Side-chain requirements for a nanobody against chloroplastic 30S ribosomal protein 3

A largely helical surface that mixes greasy side chains with amides poses a double problem. A binder must cover the aromatic and aliphatic groups closely enough to displace water, yet supply partners for any polar groups it buries. The site examined here, on chloroplastic 30S ribosomal protein 3 from Cyanidiaceae, was of this kind, and the binder was a nanobody of 125 residues. All structures were modelled, and every gain, loss or lack of effect was estimated by computation rather than measured.

Target sequence: MKLKLKTVSSAHLLAIAVDQMLTATVFMPVTCYYFWPRTDAWNLLKTELESKVWIPISQRKQLLDEATHVINHWQNHAFLLVITGFLCYSS

Starting nanobody: QVQLVESGGGSVQAGGSLRLSCVASGDTFRLNPLGWFRQAPGKEREGVAALIKSGGSTYYADSVKGRFTVSLDNAKNTVYLQMNSLKPEDTALYYCAARPRFYPGYTGPINDYYWGQGTQVTVSA

The two are predicted to dock like this:
Amino acid sequence: MKLKLKTVSSAHLLAIAVDQMLTATVFMPVTCYYFWPRTDAWNLLKTELESKVWIPISQRKQLLDEATHVINHWQNHAFLLVITGFLCYSS
Amino acid sequence: QVQLVESGGGSVQAGGSLRLSCVASGDTFRLNPLGWFRQAPGKEREGVAALIKSGGSTYYADSVKGRFTVSLDNAKNTVYLQMNSLKPEDTALYYCAARPRFYPGYTGPINDYYWGQGTQVTVSA
């Protein structure tokens, strides 16, 4: 069984879901998409993955670690766009 | 919680140099990225320089490239902005900013920054 993060991002929005890879080109959704910067997005994704008891604990931990990396990369990129003037900061 | 305190601002003639410091206190191990912003009177706050702690990458606004250098002293939890070849256009209130790094136990805002109170830089012709 092979599970994979699916991500879509822009400067203002990050979406993460988990798919099951059935073949190199065929994927089945496992979770809904969750959206950052919503503050509950991490806990909702984590809770949905935990509710799926058929997911091995080691694979769930790996997916959540990868999601942590994706979130931080997205936040760093958004900050850099503001610094370089591609994106205006509004308070 | 984190506090950022800027220092090193002042008045200088055009062509001069200043070094700004930003001391971070509190839970500073979770800050990434860190950077400098500035705001001149009647203008919007604009980015100046950023530093990504992992890998040490630095980034600059076009208007300051080659003149300003951002750096970090992890031991002192201090971010510096070395400003050389200063111009009157660099006159502004300079702010240190940092974003909390996301980690599984983090409960705060995902896309919010910690800000300092700012330090004034004035460059006379």

Residues were numbered sequentially along each chain, without an antibody numbering scheme. Each mutant was made from, and compared with, the best design so far. Substitutions always refer to the binder.

(1) The Gly35Phe substitution altered a CDR1 glycine that only grazed the target's Phe79. The predicted verdict was an impaired binder, and the mutant was discarded. No reliable model of the complex emerged, so contacts could not explain the result, although a phenyl ring may have lacked room there.

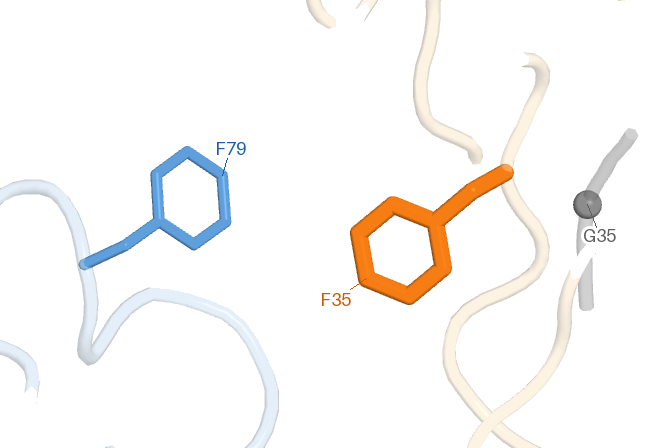
Gly35Phe beside the target's Phe79, with the old side chain gray, the new one orange and target residues blue, as in all close-ups. Here and below, any dashes link polar atoms that lie close in one sampled model; the text follows the consensus of the predictions, so the two can differ.

(2) Ile110Pro changed a CDR3 residue that lay against the target's Trp36, Pro37 and Gln75 and hydrogen-bonded to Gln75 through its backbone. The mutant was predicted to engage the target about as tightly as the starting design, which was retained. Proline rested on the target's Thr39 instead but kept the backbone bond, suggesting that another compact, nonpolar residue could serve.

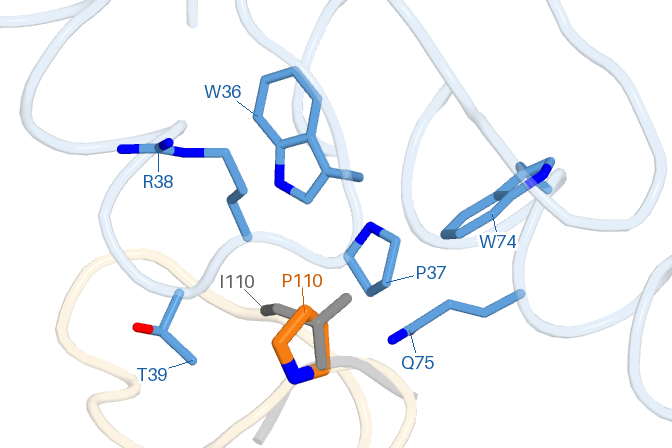
Ile110Pro with the target's Trp36, Pro37, Arg38, Thr39, Trp74 and Gln75.

(3) Pro33Asn replaced a CDR1 proline in contact with the target's Phe79. It produced tighter predicted binding and was carried forward. Asparagine kept that contact and hydrogen-bonded to the target's Asn76, as the binder's Asn32 now did too. Elsewhere, the binder's Phe37 left Phe79, and Asp112 replaced Trp115 in bonding to the target's Tyr89. Pairing amide with amide, which proline's ring cannot do, was the likely benefit.

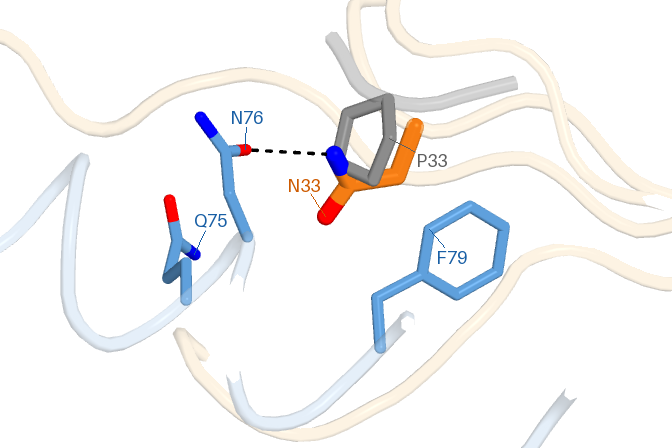
Pro33Asn with the target's Gln75, Asn76 and Phe79.

(4) Ile52Ala shortened a CDR2 side chain that rested on the target's Asn76 and Phe79. With alanine in place, the target was predicted to be engaged far worse, and isoleucine was kept. The complex could not be modelled with confidence, but a methyl group was presumably too small to cover this part of the helix.

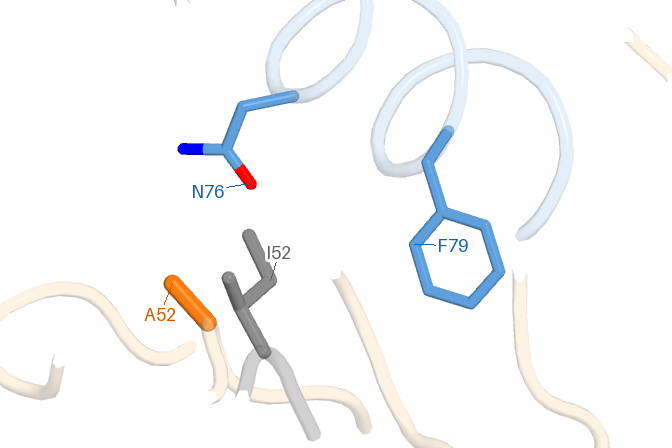
Ile52Ala with the target's Asn76 and Phe79.

(5) Phe102Ile removed a CDR3 ring lying against the target's Trp42, Thr68 and Ile71, at a position whose backbone bonded to Asn72 and Gln75. It weakened the predicted affinity and was rejected. Isoleucine retained only the Trp42 contact and the Asn72 bond, and the loop rearranged, with the binder's Tyr106 bonding to Trp42. A branched side chain probably fitted this patch less well than a flat ring.

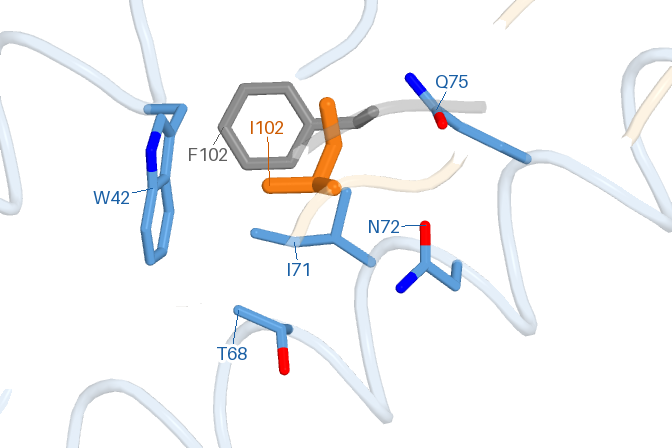
Phe102Ile with the target's Trp42, Thr68, Ile71, Asn72 and Gln75.

(6) Tyr113Ile exchanged a CDR3 residue that contacted the target's Phe79 and Tyr89. The resulting predicted affinity exceeded that of the best design so far, and the substitution was adopted. Isoleucine kept both contacts, while the binder's Arg99 reached Phe79 and its Asn111 reached the target's Trp74, although Asp112 lost its bond to Tyr89. The smaller side chain may have let the loop settle closer.

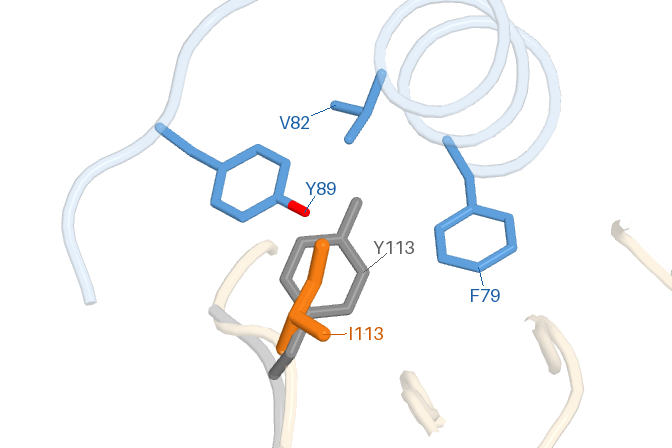
Tyr113Ile with the target's Phe79, Val82 and Tyr89.

(7) Pro104Ser altered a CDR3 proline resting on the target's Trp42. This mutant was computed to be a poorer binder and was set aside. Serine still touched Trp42, so the contacts offered no explanation. Proline may have stiffened the loop or presented a better nonpolar face to the indole.

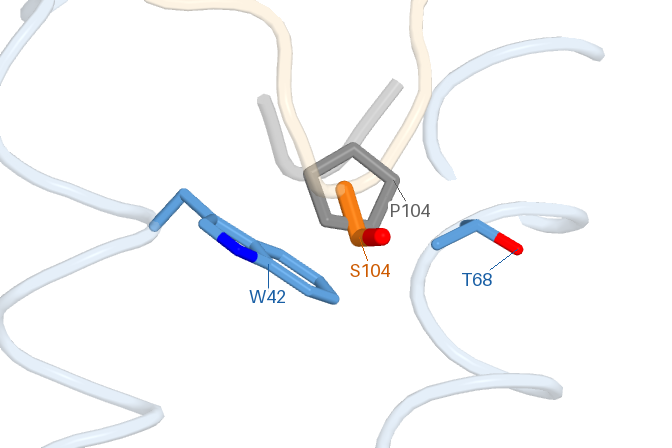
Pro104Ser with the target's Trp42 and Thr68.

(8) Ile110Arg introduced a charge where isoleucine touched the target's Trp36, Pro37, Ile71, Trp74 and Gln75 and bonded to Gln75 through its backbone. The mutant was predicted to bind far less tightly than the best design so far and was discarded. Arginine found no stable contact, the nanobody shifted, and its Pro100 and Asn111 lost hold of Gln75 and Trp74, respectively. This largely hydrophobic pocket probably could not compensate for stripping water from a guanidinium group.

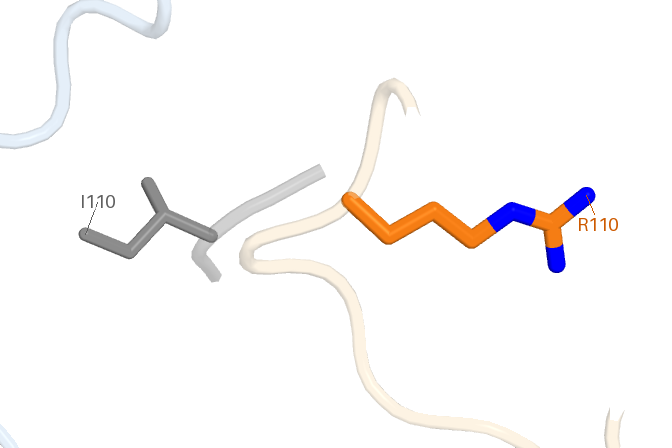
Ile110Arg, with the old binder superimposed on the new pose and no target residue near enough to draw.

(9) Arg30Tyr changed a CDR1 residue that had no persistent contact with the target. The result was tighter predicted binding, and the mutant became the best design so far. Tyrosine made no persistent contact either, leaving the gain unexplained; an indirect effect on loop conformation was one possibility.

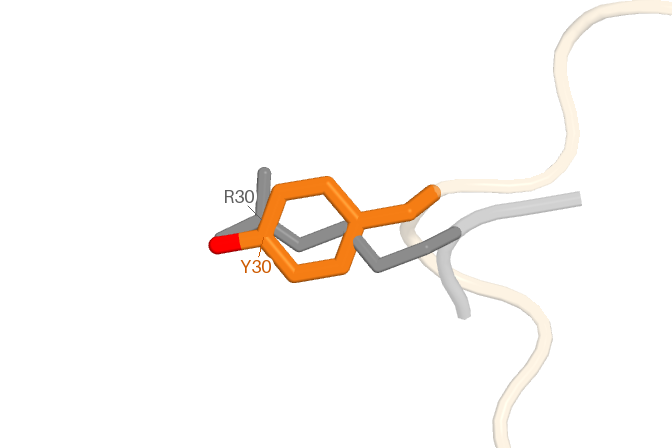
Arg30Tyr, with no target residue near enough to draw.

(10) Ile110Arg was tried again with Tyr30 present, isoleucine now touching the target's Trp36, Pro37, Trp74 and Gln75 and retaining its backbone bond. With arginine in place, predicted engagement was far worse, and isoleucine stayed. Arginine merely brushed the target's Thr39, while the binder's Arg99 left Phe79 and its Asn111 left Trp74. The pocket again appeared to exclude a long, charged side chain.

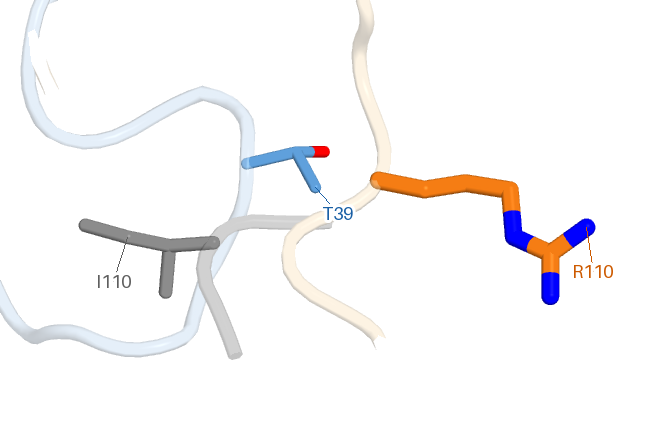
Ile110Arg near the target's Thr39, with the old binder superimposed on the new pose.

(11) Phe102Ile was also repeated in this background, where the ring contacted the target's Trp42 and Ile71 and the backbone bonded to Asn72 and Gln75. It greatly weakened the predicted affinity and was rejected. Isoleucine kept both nonpolar contacts but again lost the Gln75 bond, and the binder's Arg101, Pro104 and Ile110 slipped off Asn72, Trp42 and Pro37, respectively. The ring therefore seemed to position the surrounding loop as well as cover the target.

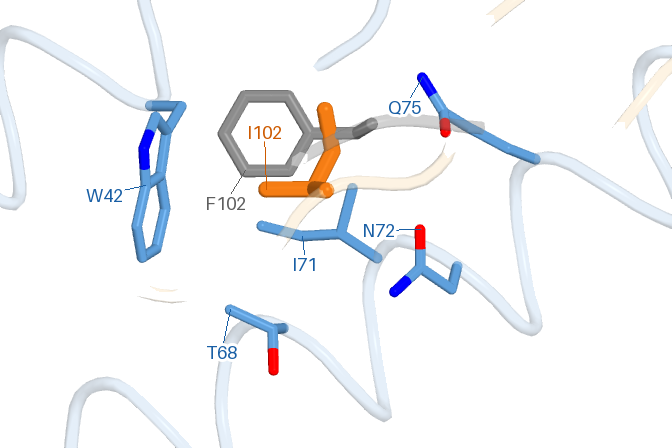
Phe102Ile with the target's Trp42, Thr68, Ile71, Asn72 and Gln75.

(12) Leu34Phe/Gly55Glu/Asn111Leu altered all three CDRs. Leu34 had grazed the target's Phe79, Gly55 had made no lasting contact, and Asn111 had rested on the target's Trp74. The predicted affinity surpassed that of the best design so far, and all three substitutions were carried forward. Phe34 remained marginal, Glu55 hydrogen-bonded to the target's Asn76, and Leu111 covered its Pro37 as well as Trp74. A carboxylate facing an amide and a leucine facing nonpolar rings were both plausible benefits, but neither was tested alone.

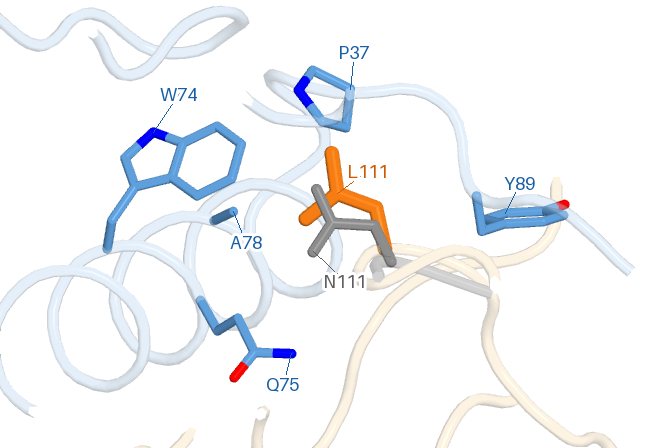
Asn111Leu with the target's Pro37, Trp74, Gln75, Ala78 and Tyr89.

(13) Pro100Ser changed a CDR3 residue whose backbone hydrogen-bonded to the target's Gln75. The mutant was computed to be an essentially equivalent binder, and proline was retained. Serine preserved the bond, as might be expected of an interaction that did not use the side chain.

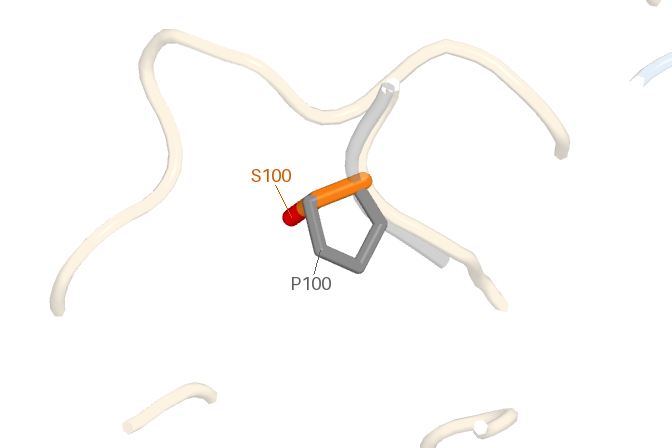
Pro100Ser, with no target residue near enough to draw.

(14) Gly35Leu added a side chain where glycine lightly touched the target's Phe79 and Ile83. The binder bearing it was predicted to engage the target far less tightly and was discarded. Leucine made no closer contact, and although the binder's Ile52 reached Phe79, its Phe37 left Ile83 and its Ile113 left Phe79. Together with Gly35Phe, this suggested that bulk here disturbed the neighbouring packing.

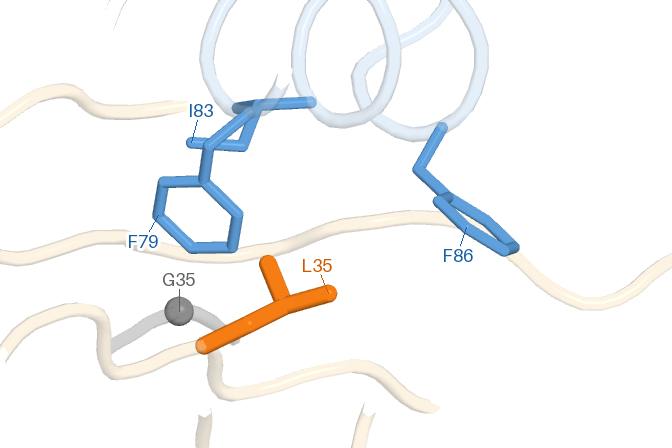
Gly35Leu with the target's Phe79, Ile83 and Phe86.

(15) Asn33Val/Phe34Tyr/Ile113Phe changed three residues around the target's Phe79. Asn33 lay against it and bonded to Asn76, Phe34 skimmed it, and Ile113 contacted both it and Val82. The combination produced much weaker predicted binding and was not kept. Val33 retained Phe79 but lost the hydrogen bond, Tyr34 stayed marginal, and Phe113 lost Val82. These losses agreed with the earlier preferences for an amide at 33 and an aliphatic residue at 113, though their shares could not be separated.

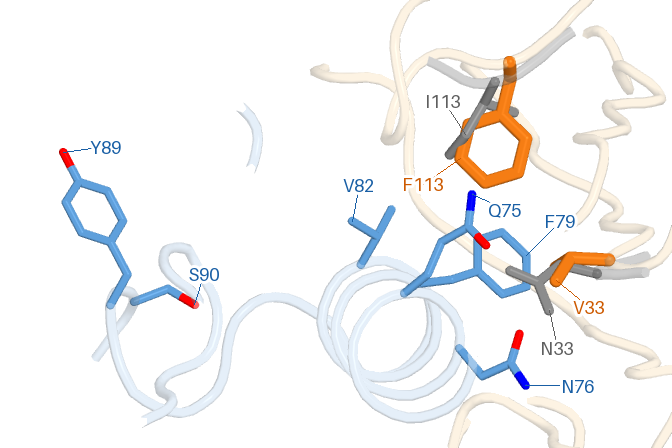
Asn33Val and Ile113Phe with the target's Gln75, Asn76, Phe79, Val82, Tyr89 and Ser90.

(16) Arg99Ile/Phe102Ile/Ile110Lys altered three CDR3 residues that all hydrogen-bonded to the target's Gln75. Arg99 also lay on Phe79, Phe102 touched Trp42 and Ile71 and bonded to Asn72, and Ile110 nestled against Trp36, Pro37 and Ile71. With these substitutions in place, the target was predicted to be engaged far worse, and the mutant was rejected. None of the replacements bonded to Gln75. Ile99 rested on Gln75 and Phe79, Ile102 traded Ile71 for Thr68, and Lys110 only brushed Thr39. Lysine thus resembled arginine at 110, but no single substitution could be blamed.

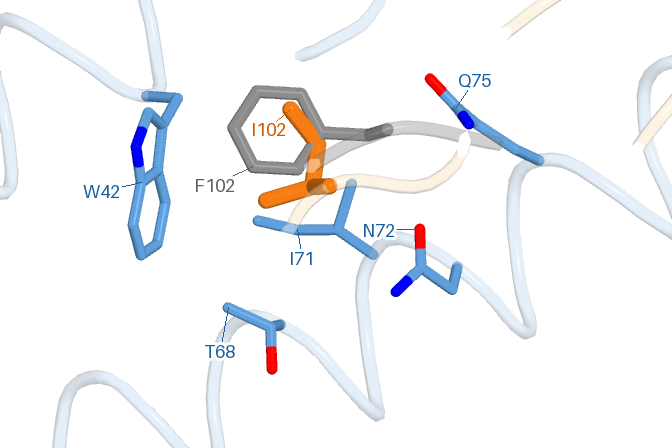
Phe102Ile with the target's Trp42, Thr68, Ile71, Asn72 and Gln75.

(17) Ala50Gly/Arg99Lys/Leu111Val trimmed three side chains. Ala50 in CDR2 had contacted the target's Phe79 and Ile83, Arg99 had lain on Phe79 and bonded to the Gln75 backbone, and Leu111 had covered Pro37 and Trp74. The combination sharply lowered the predicted affinity and was discarded. Gly50 scarcely reached its partners, Lys99 touched Gln75 without bonding, and Val111 had no stable contact. The binder's Pro100 and Ile110 also lost their backbone bonds to Gln75. Even chemically similar replacements, taken together, apparently left the interface underfilled.

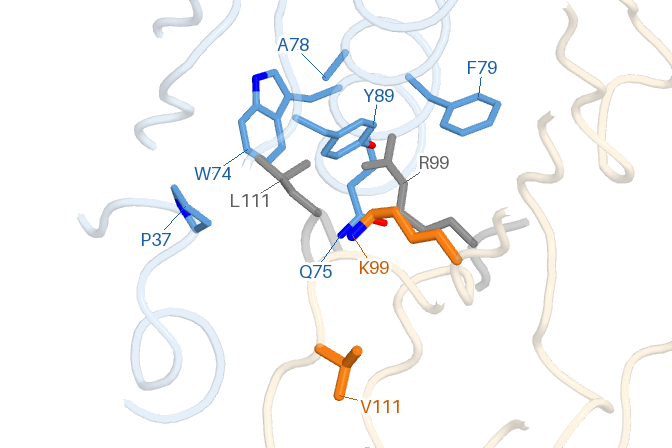
Arg99Lys and Leu111Val with the target's Pro37, Trp74, Gln75, Ala78, Phe79 and Tyr89.

(18) Phe34Leu/Leu111Asp/Ile113Tyr restored two starting residues and introduced a carboxylate. Phe34 had skimmed the target's Phe79, Leu111 had covered Pro37 and Trp74, and Ile113 had contacted Phe79 and Val82. The predicted affinity trailed that of the best design so far, which was retained. Leu34 remained marginal, Asp111 lost Trp74, and Tyr113 exchanged Val82 for Tyr89, while the binder's Phe102 lost its bond to Gln75. Charge beside nonpolar rings and the reversal of Tyr113Ile may both have contributed.

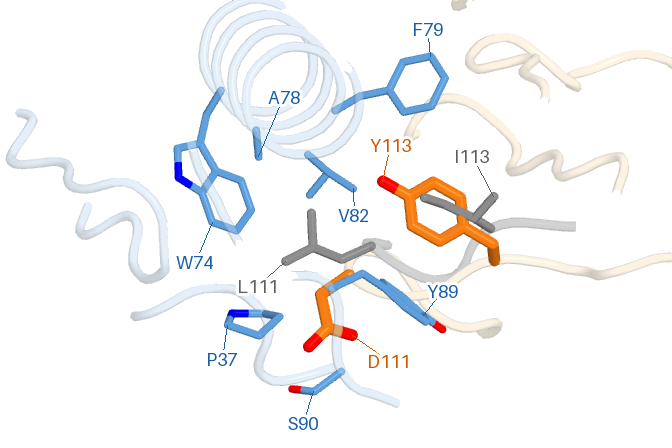
Leu111Asp and Ile113Tyr with the target's Pro37, Trp74, Ala78, Phe79, Val82, Tyr89 and Ser90.

The best design overall was mutant 12, which carried Arg30Tyr/Pro33Asn/Leu34Phe/Gly55Glu/Asn111Leu/Tyr113Ile. Its interface was modelled with confidence, and it was predicted to bind far better than the starting nanobody.

Final sequence: QVQLVESGGGSVQAGGSLRLSCVASGDTFYLNNFGWFRQAPGKEREGVAALIKSEGSTYYADSVKGRFTVSLDNAKNTVYLQMNSLKPEDTALYYCAARPRFYPGYTGPILDIYWGQGTQVTVSA

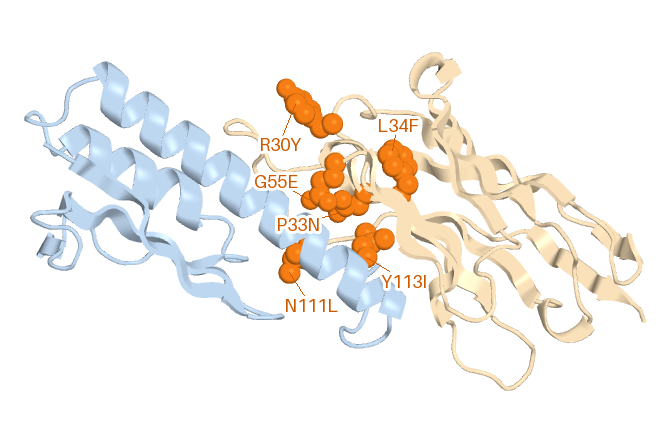
The final complex, with the target pale blue, the binder pale orange and the side chains that differ from the start shown as orange spheres.

The predictions favored a binder that covered the target's nonpolar patches while satisfying the amides between them. Over the target's Phe79, Leu80, Val82 and Ile83, the final design placed Phe37, Ala50, Ile52, Tyr59 and Ile113, with isoleucine preferred to alanine at 52 and to tyrosine at 113. The target's Trp42 and Ile71 were best served by an aromatic ring at 102, with proline at 104. The patch formed by Trp36, Pro37 and Trp74 suited nonpolar residues: isoleucine or proline at 110 and, on evidence from combined substitutions only, leucine at 111. Among the amides, the target's Asn76 was met by the binder's Asn32, Asn33 and Glu55, and its Gln75 by Arg99 and the backbone at 100, 102 and 110. Tyrosine was favored over arginine at 30 without any evident contact. The predictions disfavored bulk at 35, positive charge at 110, a shortened side chain at 52, loss of the rings at 102 and 104, and changes that pulled CDR3 out of its hydrogen bonds with Gln75.